A protein surface that mixes acidic side chains with tyrosine rings makes two demands on a partner. The rings invite nonpolar cover, while the neighboring carboxylates are costly to take out of water unless they receive hydrogen bonds or a countercharge. Such a site lies near the C terminus of the target, the CopG family transcriptional regulator / antitoxin EndoAI from Bacillota, of which the sequence shown may be one domain.

Target sequence: MVTLEQKLQQEVIGSCEIAEKEYGCNMTRFLETINRFGIVRTAQEIFRKGRTSDCFNKLVEARVLELTMEATIVKAQYAELFTDEEVNYCYDLLCEKGYY

The starting design is a helical minibinder of 94 residues: MSKIKKVFRKFLEILDEIEEKAETATEEELEEFQEKAKEELLKLIVEEIDDENDREKLADYVEAKFRWLVRASSDDENLKEVIKKQRKNIKKVI

Modelled complex:
């Protein structure tokens, strides 16, 4: 049985693999952190530091923001794993980069 | 002027109205006002944004912003801070 957190984690990992293959992203450290601490704890630490997931700006330039952790987290099925402030941090970041 | 900026400008007007209404309204009255304001903004999205995918993404954005506003409305200082944050971020993109 796969939990909601595990579903989010697998989707983010899959997007990282595409970003590595198609856009030359280095996701090694990000993936190590996800595998060690899980996607929710990893994301919350990034939010707490006011940063973005790895390779975010390259994916902005390539116009494939749907591959980012931030764009995945805001999907309705996953948003309940995070606080309103955390979800809206992702929305604001994506909005600033023209995702909407 | 882009049509998405028209939506964001309407959102800024609504934030001003929410802040003003919060001075005198009960929590229930404020929640009803916010729901009506959200529906007006969602209607504007349907009217102004031609692409279905863009409409859906922008509607999801709006739903998340209003959910935060409604949940913040139980505490006057928290609501003011959430409005301030949302206003600041919207102004970056208009």
């Amino acid at each position: 049985m796969v939990t909601l957190e595990q579903k989010l984690q697998q989707e983010v990992i899959g997007s990282c693999e595409i970003a590595e293959k198609e856009y030359g992203c280095n996701m090694t450290r990000f993936l190590e952190t996800i595998n060690r601490f899980g996607i929710v704890r990893t994301a919350q630490e990034i939010f707490r530091k006011g940063r973005t997931s790895d390779c975010f700006n390259k994916l902005v330039e390539a116009r494939v923001l749907e591959l980012t952790m931030e764009a995945t987290i805001v999907k309705a099925q996953y948003a309940e794993l995070f606080t309103d402030e955390e979800v809206n941090y992702c929305y604001d970041l994506l909005c600033e980069k023209g995702y909407y | 002027m882009s049509k998405i900026k028209k939506v964001f400008r309407k959102f800024l007007e609504i934030l001003d109205e929410i802040e003003e209404k919060a001075e005198t309204a009960t929590e229930e009255e404020l929640e009803e006002f916010q729901e009506k304001a959200k529906e007006e903004l969602l209607k504007l999205i349907v009217e102004e944004i031609d692409d279905e995918n863009d409409r859906e993404k922008l509607a999801d954005y709006v739903e998340a912003k209003f959910r935060w506003l409604v949940r913040a409305s139980s505490d006057d200082e928290n609501l003011k801070e959430v409005i301030k944050k949302q206003r600041k971020n919207i102004k970056k993109v208009i």

The structures and binding effects described here, however plausible, are computed rather than measured. Each mutant is compared with the parent sequence, meaning the best design up to that point, and its changes are kept only if it does better.

## Mutant 1: position 64

The change is A to I at position 64, where the binder's third helix rests against target Y91. This variant is predicted to leave the binder far less able to bind the target. No reliable model of the complex emerges, so contacts cannot explain the loss. The larger, branched side chain may be hard to accommodate among this parent's other interface residues.

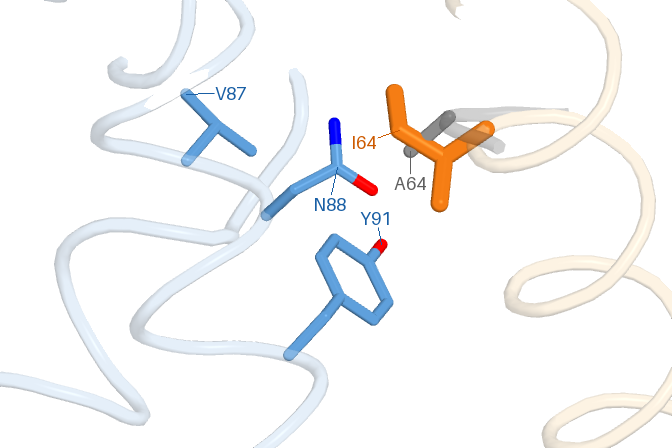
A to I at binder position 64, with the old side chain in gray, the new one in orange, and target V87, N88 and Y91 in blue. Only one of the repeated predictions is pictured each time, with dashes for its possible hydrogen bonds; the text counts only contacts that most of the models share.

## Mutant 2: positions 57 and 71

K to Y at position 57 comes with R to K at position 71. Binder K57 lies against target Y99 and Y100 and hydrogen bonds to the Y99 backbone, while binder R71 forms a salt bridge with target D84. Relative to the parent sequence, the pair makes the modelled interaction much weaker, and the binder's placement becomes uncertain. Tyrosine removes an ammonium donor and lysine shortens the reach toward D84; either could matter.

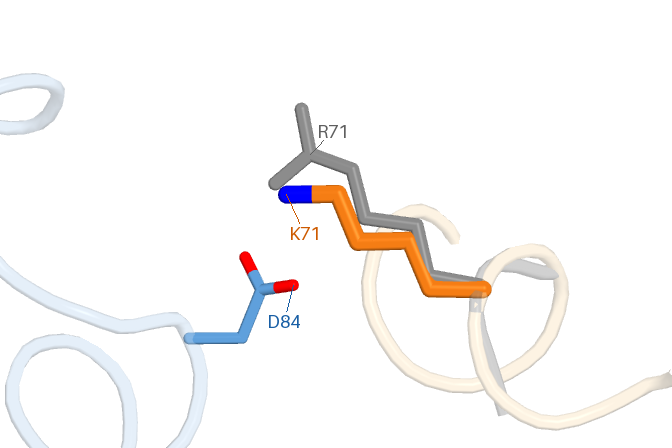
R to K at binder position 71 beside target D84, overlaid on the parent complex.

## Mutant 3: positions 57 and 68

K to R at position 57 alters the partner of target Y99 and Y100, and W to H at position 68 replaces a ring lying across target D84, E85 and N88. Predicted affinity falls sharply, with no dependable bound structure. Keeping a positive charge at position 57 is not enough to sustain this combination, though either change could be responsible.

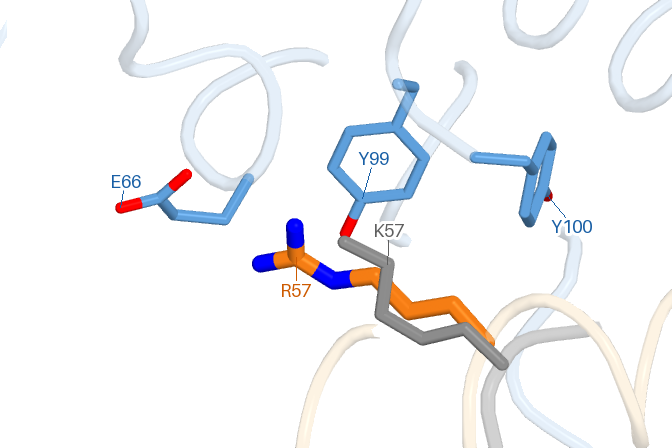
K to R at binder position 57, with target E66, Y99 and Y100.

## Mutant 4: positions 8 and 57

F to Y at position 8 adds a hydroxyl to a first-helix ring touching target C95. K to D at position 57 reverses the charge beside target Y99 and Y100. The binder is expected to be much less able to bind, and it cannot be placed with confidence. Aspartate cannot donate a hydrogen bond as lysine does, a plausible cause that this pair does not isolate.

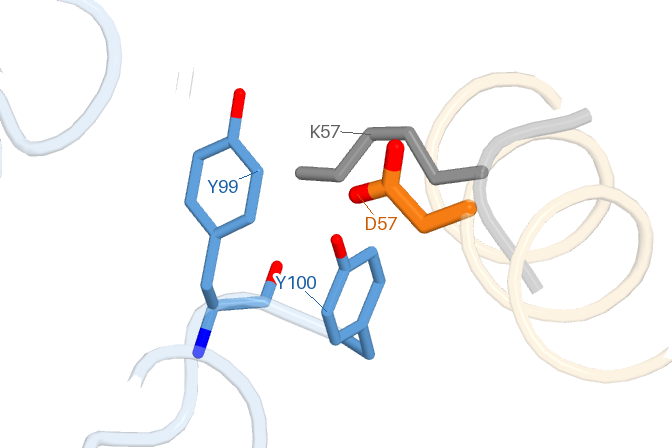
K to D at binder position 57 near target Y99 and Y100, overlaid on the parent complex.

## Mutant 5: positions 8 and 85

F to Y at position 8, next to target C95, now accompanies K to Q at position 85, a fourth-helix lysine paired with target E85. Together they make the computed interaction weaker. Binder Y8 still touches C95, but Q85 finds no lasting partner, and binder Y61 loses contact with target Y100. The missing salt bridge and the reduced aromatic packing may both contribute.

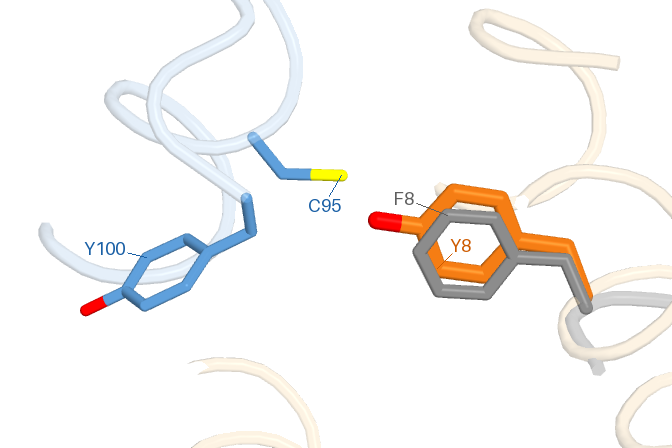
F to Y at binder position 8, with target C95 and Y100.

## Mutant 6: position 8

F to M at position 8 exchanges the ring against target C95 for a flexible thioether. Predicted affinity rises, and this mutant becomes the parent sequence. Binder M8 only grazes C95, so the contacts do not account for the gain.

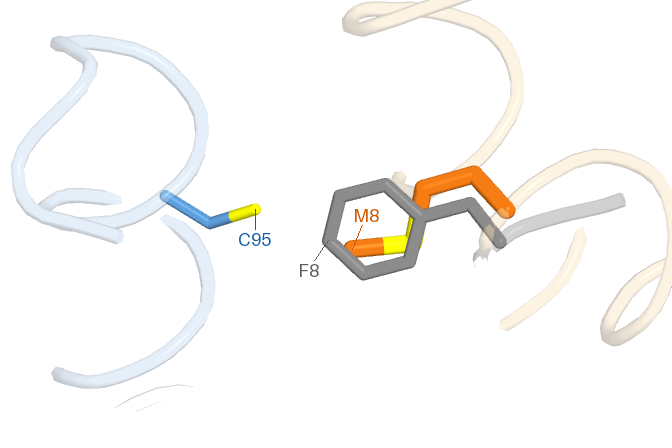
F to M at binder position 8, beside target C95.

## Mutant 7: positions 85 and 89

K to I at position 85 and N to Y at position 89 both lie in the fourth helix, where the lysine pairs with target E85 and the asparagine hydrogen bonds to target D92. The variant is predicted to be far less able to bind. Binder I85 makes no persistent contact, and Y89 touches D92 without the hydrogen bond. Depriving these carboxylates of polar partners is the likely cost.

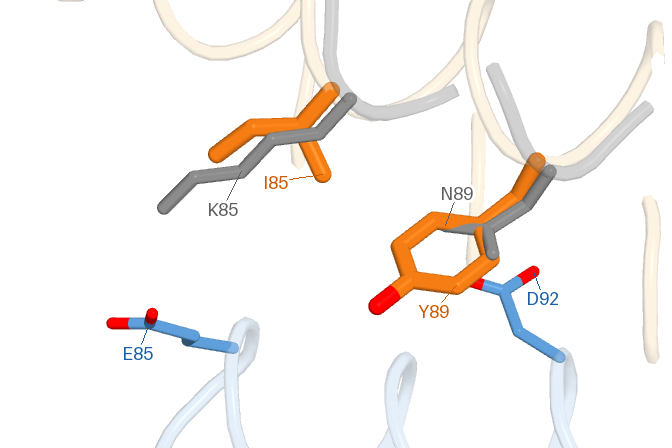
K to I at binder position 85 and N to Y at position 89, with target E85 and D92.

## Mutant 8: positions 68 and 92

W to M at position 68 replaces the indole over target D84, E85 and N88, and K to S at position 92 replaces a lysine bridged to target E96. The modelled interaction becomes much weaker, and no trustworthy arrangement is found. Serine cannot supply the salt bridge, but this mutant alone cannot apportion the loss.

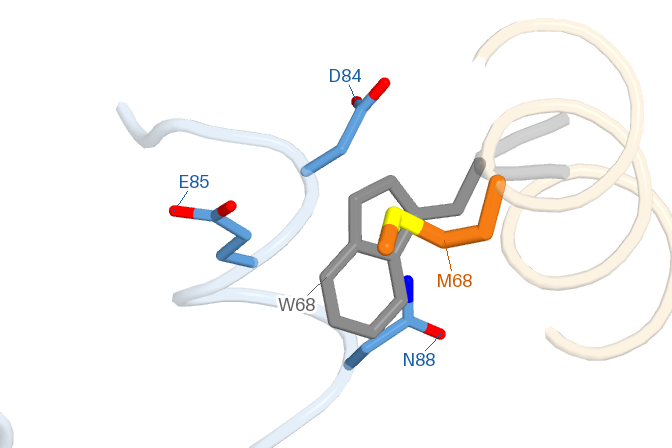
W to M at binder position 68, with target D84, E85 and N88.

## Mutant 9: positions 53 and 68

N to T at position 53, a third-helix site with no regular target contact, joins W to M at position 68, over target D84, E85 and N88. Computed affinity rises, and both changes enter the parent sequence.

Binder T53 still has no regular partner, while M68 meets target D84, V87 and N88. Binder D60 now touches target A76 and hydrogen bonds to its backbone. Binder K65 gives up its packing on target N88 and its salt bridge to D92, leaning instead on Y91, and binder Y61 leaves target C95. Flexible methionine may let the helix settle differently, although a contribution from threonine cannot be excluded. The result also casts suspicion on the serine in mutant 8.

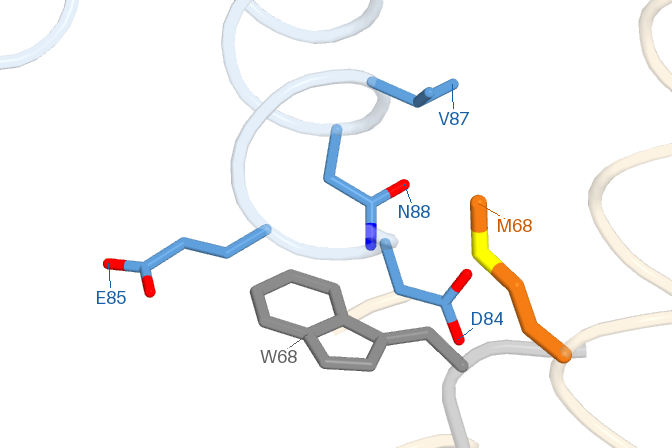
W to M at binder position 68, with target D84, E85, V87 and N88.

## Mutant 10: positions 68 and 89

M to S at position 68 shortens the side chain against target D84, V87 and N88. N to R at position 89 replaces an amide that now touches target C95 and hydrogen bonds to D92 and the Y91 backbone. The binder is expected to be far less able to bind, and its position is unresolved. Serine probably sacrifices packing, and arginine may be too long to reproduce the amide's bonds.

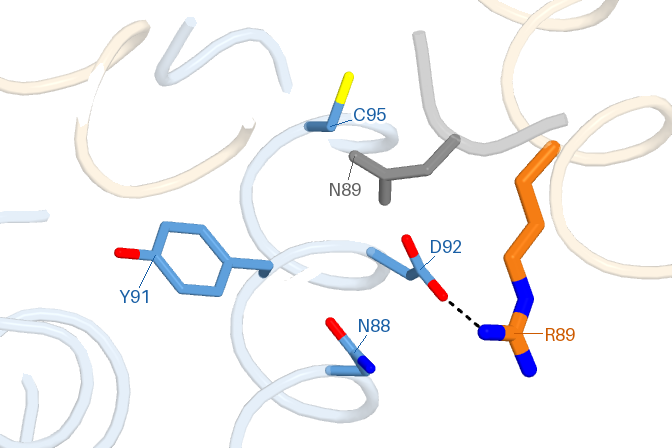
N to R at binder position 89, with target N88, Y91, D92 and C95.

## Mutant 11: positions 48 and 92

E to K at position 48 affects a second-helix residue without a stable target contact, while K to N at position 92 affects one lying along target C95 and E96. The pair makes the predicted interaction much weaker. Neither new residue engages the target steadily. Asparagine probably lacks the reach of lysine, though the charge reversal at position 48 could also count.

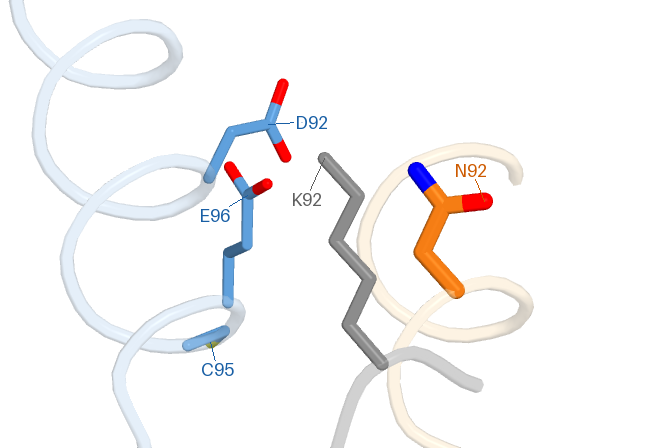
K to N at binder position 92, with target D92, C95 and E96.

## Mutant 12: positions 60 and 92

D to E at position 60 is combined with K to I at position 92, the neighbor of target C95 and E96. Binder D60 touches target K75 and A76, hydrogen bonds to the A76 backbone, and bonds through its own backbone to target Y91. Predicted affinity falls steeply, leaving no credible complex to inspect. An extra methylene could misplace the carboxylate, and isoleucine offers E96 no countercharge.

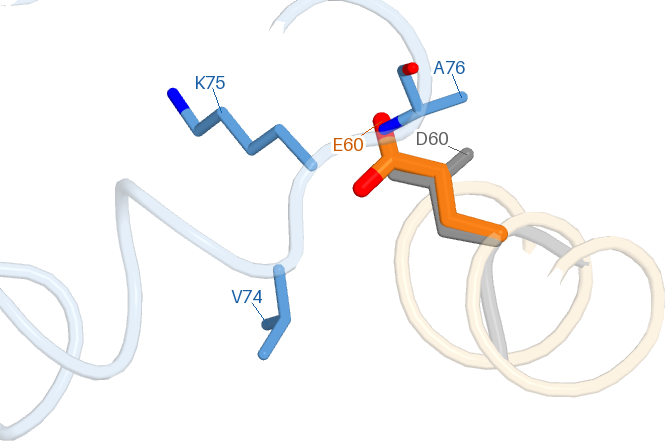
D to E at binder position 60 near target V74, K75 and A76, overlaid on the parent complex.

## Mutant 13: positions 61 and 93

Y to I at position 61 replaces a ring against target Y91 and Y100, and V to A at position 93 trims a side chain against target C95 and Y100. The variant is computed to be much less able to bind, with no well-defined docking. Both changes plausibly reduce the nonpolar cover around Y100.

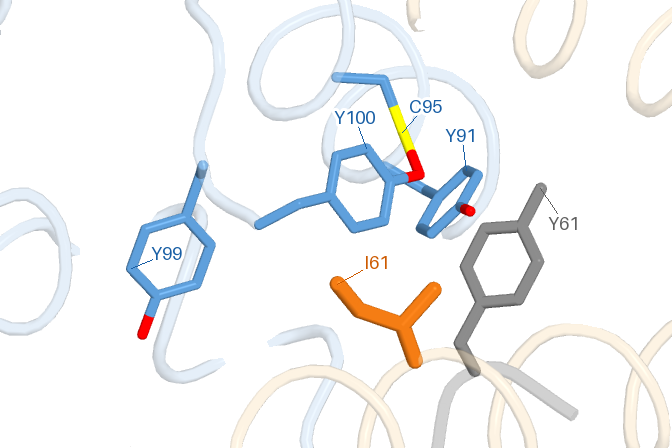
Y to I at binder position 61, with target Y91, C95, Y99 and Y100.

## Mutant 14: positions 65 and 92

The changes are K to A at position 65, which hydrogen bonds to target N88 and leans on Y91, and K to Q at position 92, beside target C95 and E96. They make the modelled interaction far weaker. Binder A65 has no lasting contact, Q92 still touches C95 and E96, and binder N89 loses its bond to the target Y91 backbone. Lost hydrogen bonds and less positive charge facing an acidic helix are likely reasons.

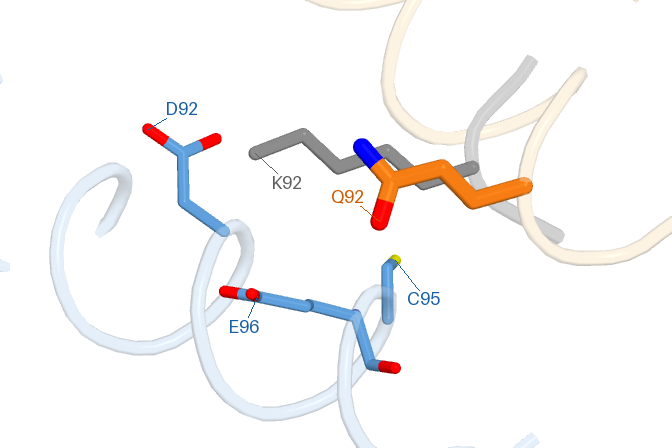
K to Q at binder position 92, with target D92, C95 and E96.

## Mutant 15: positions 4 and 57

I to M at position 4 alters a first-helix contact with target Y100, and K to E at position 57 alters the partner of target Y99 and Y100. Expected affinity drops greatly, and the bound geometry is uncertain. Glutamate's inability to donate the backbone hydrogen bond may be responsible, but the methionine is not tested separately.

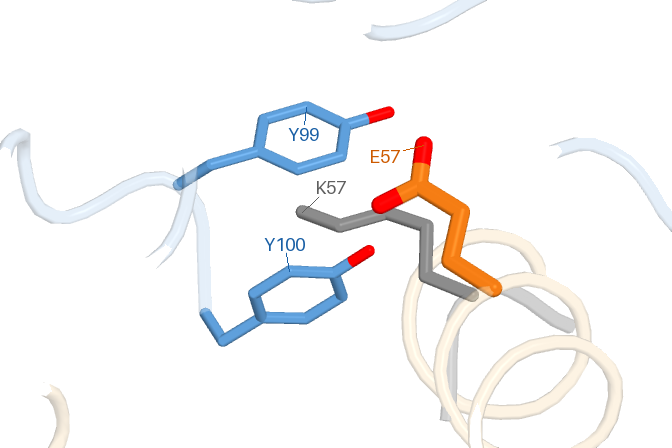
K to E at binder position 57 near target Y99 and Y100, overlaid on the parent complex.

## Mutant 16: positions 68 and 89

M to Y at position 68 puts a ring opposite target D84, V87 and N88. N to F at position 89 puts another in place of the amide bonded to target Y91 and D92. The binder is predicted to be far less able to bind.

It shifts on the target, with Y68 against D84, E85 and N88, and F89 against D92, C95 and E96. Binder Y61 and K65 gain polar links to target D92, but binder I4 leaves target Y100 and binder D60 leaves target A76. The new contacts apparently do not repay the lost packing and backbone hydrogen bonds.

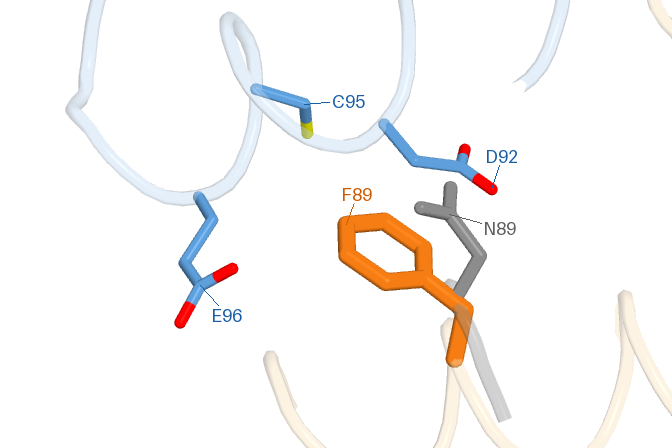
N to F at binder position 89 near target D92, C95 and E96, with the parent binder overlaid on the mutant complex.

## Mutant 17: positions 57 and 71

K to H at position 57, beside target Y99 and Y100, is paired with R to N at position 71, the salt-bridge partner of target D84. The computed interaction becomes much weaker, and no convincing placement results. Both replacements are shorter and largely uncharged, which may loosen both ends of the third helix's contact.

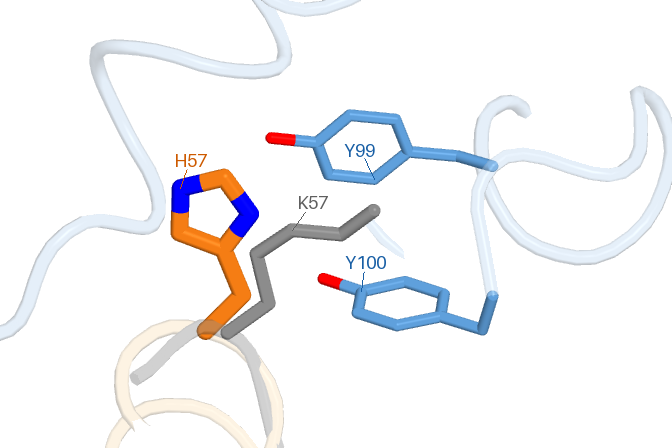
K to H at binder position 57 near target Y99 and Y100, overlaid on the parent complex.

## Mutant 18: positions 8 and 64

M to F at position 8 restores the original ring where methionine now has no consistent target contact. A to I at position 64 enlarges the side chain on target Y91. Predicted affinity rises, and both changes are carried forward.

Binder F8 touches target Y100, and I64 nestles among target V74, A76, A79 and Y91, a nonpolar patch suited to an aliphatic group. Binder R67 gains a hydrogen bond to the target A76 backbone and a salt bridge with E80. Binder K92 reaches target D92, while binder N89 leaves target C95. This sequence differs from mutant 1 only by T53 and M68, so the value of isoleucine depends on one or both. M68 is the likelier enabler, since it lies one helical turn away in the interface.

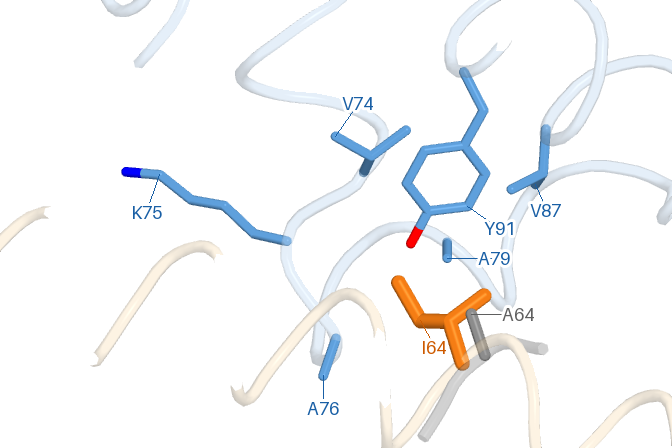
A to I at binder position 64, with target V74, K75, A76, A79, V87 and Y91.

## Mutant 19: position 57

K to L at position 57 places a pure hydrocarbon where lysine lies against target Y99 and Y100 and bonds to the Y99 backbone. The variant is expected to be much less able to bind, and it yields no reliable complex. As a lone change, it ties the loss to this position and suggests that nonpolar bulk cannot replace lysine's reach and ammonium group.

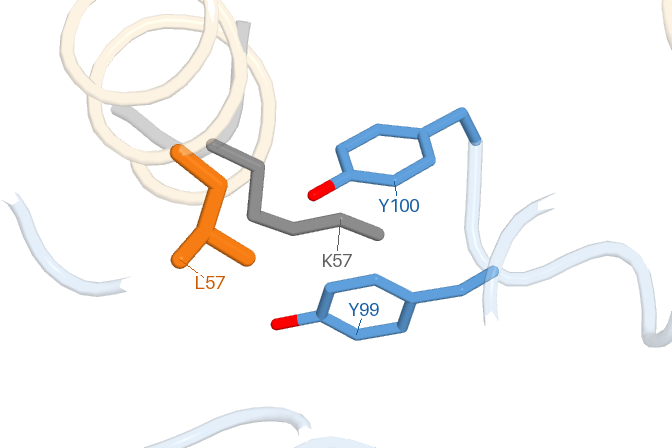
K to L at binder position 57 near target Y99 and Y100, overlaid on the parent complex.

## The design and its site

The best design overall is mutant 18: MSKIKKVFRKFLEILDEIEEKAETATEEELEEFQEKAKEELLKLIVEEIDDETDREKLADYVEIKFRMLVRASSDDENLKEVIKKQRKNIKKVI

It is predicted to bind far better than the starting design, with a confidently modelled interface. Its net changes are N to T at position 53, A to I at position 64 and W to M at position 68.

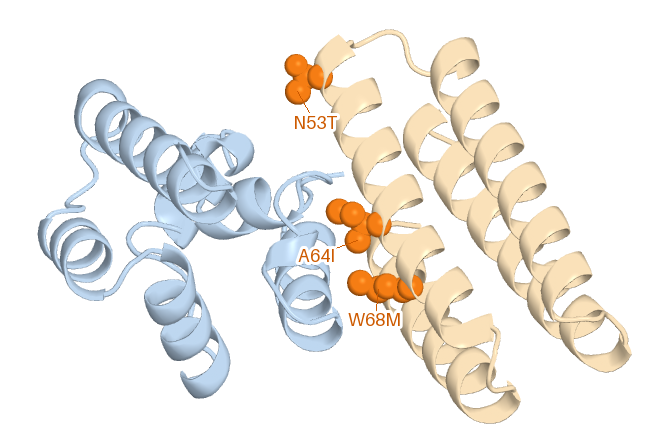
The whole final complex, with the target in pale blue, the binder in pale orange, and side chains that differ from the start as orange spheres.

The predictions favor a nonpolar center built largely on the binder's third helix. Aliphatic I64 covers target V74, A76, A79 and Y91, with flexible M68 alongside on target V87. Aromatic Y61 spans target Y91 and Y100, and binder I4, F8 and V93 add cover around Y100. Position 8 also accepts methionine.

Around this center, the predictions favor polar groups of the appropriate length. Lysine at position 57 bonds to the target Y99 backbone, and every mutant that replaces it fares far worse. Short side chains, binder D60 and N89, fit against target A76 and against target Y91 and D92, respectively. Binder K65 hydrogen bonds to target N88, while the long cations R67, R71 and K92 meet target E80, D84 and E96 in turn. Apart from position 57, these polar preferences rest on modelled contacts and paired changes, so they are less certain individually.

The predictions disfavor removing those positive charges, replacing the amide at position 89 with a bulky group, and trimming the packing around target Y100. They also disfavor isoleucine at position 64 while N53 and W68 remain, yet favor it in the design carrying T53 and M68, so side chains along this helix are best chosen together.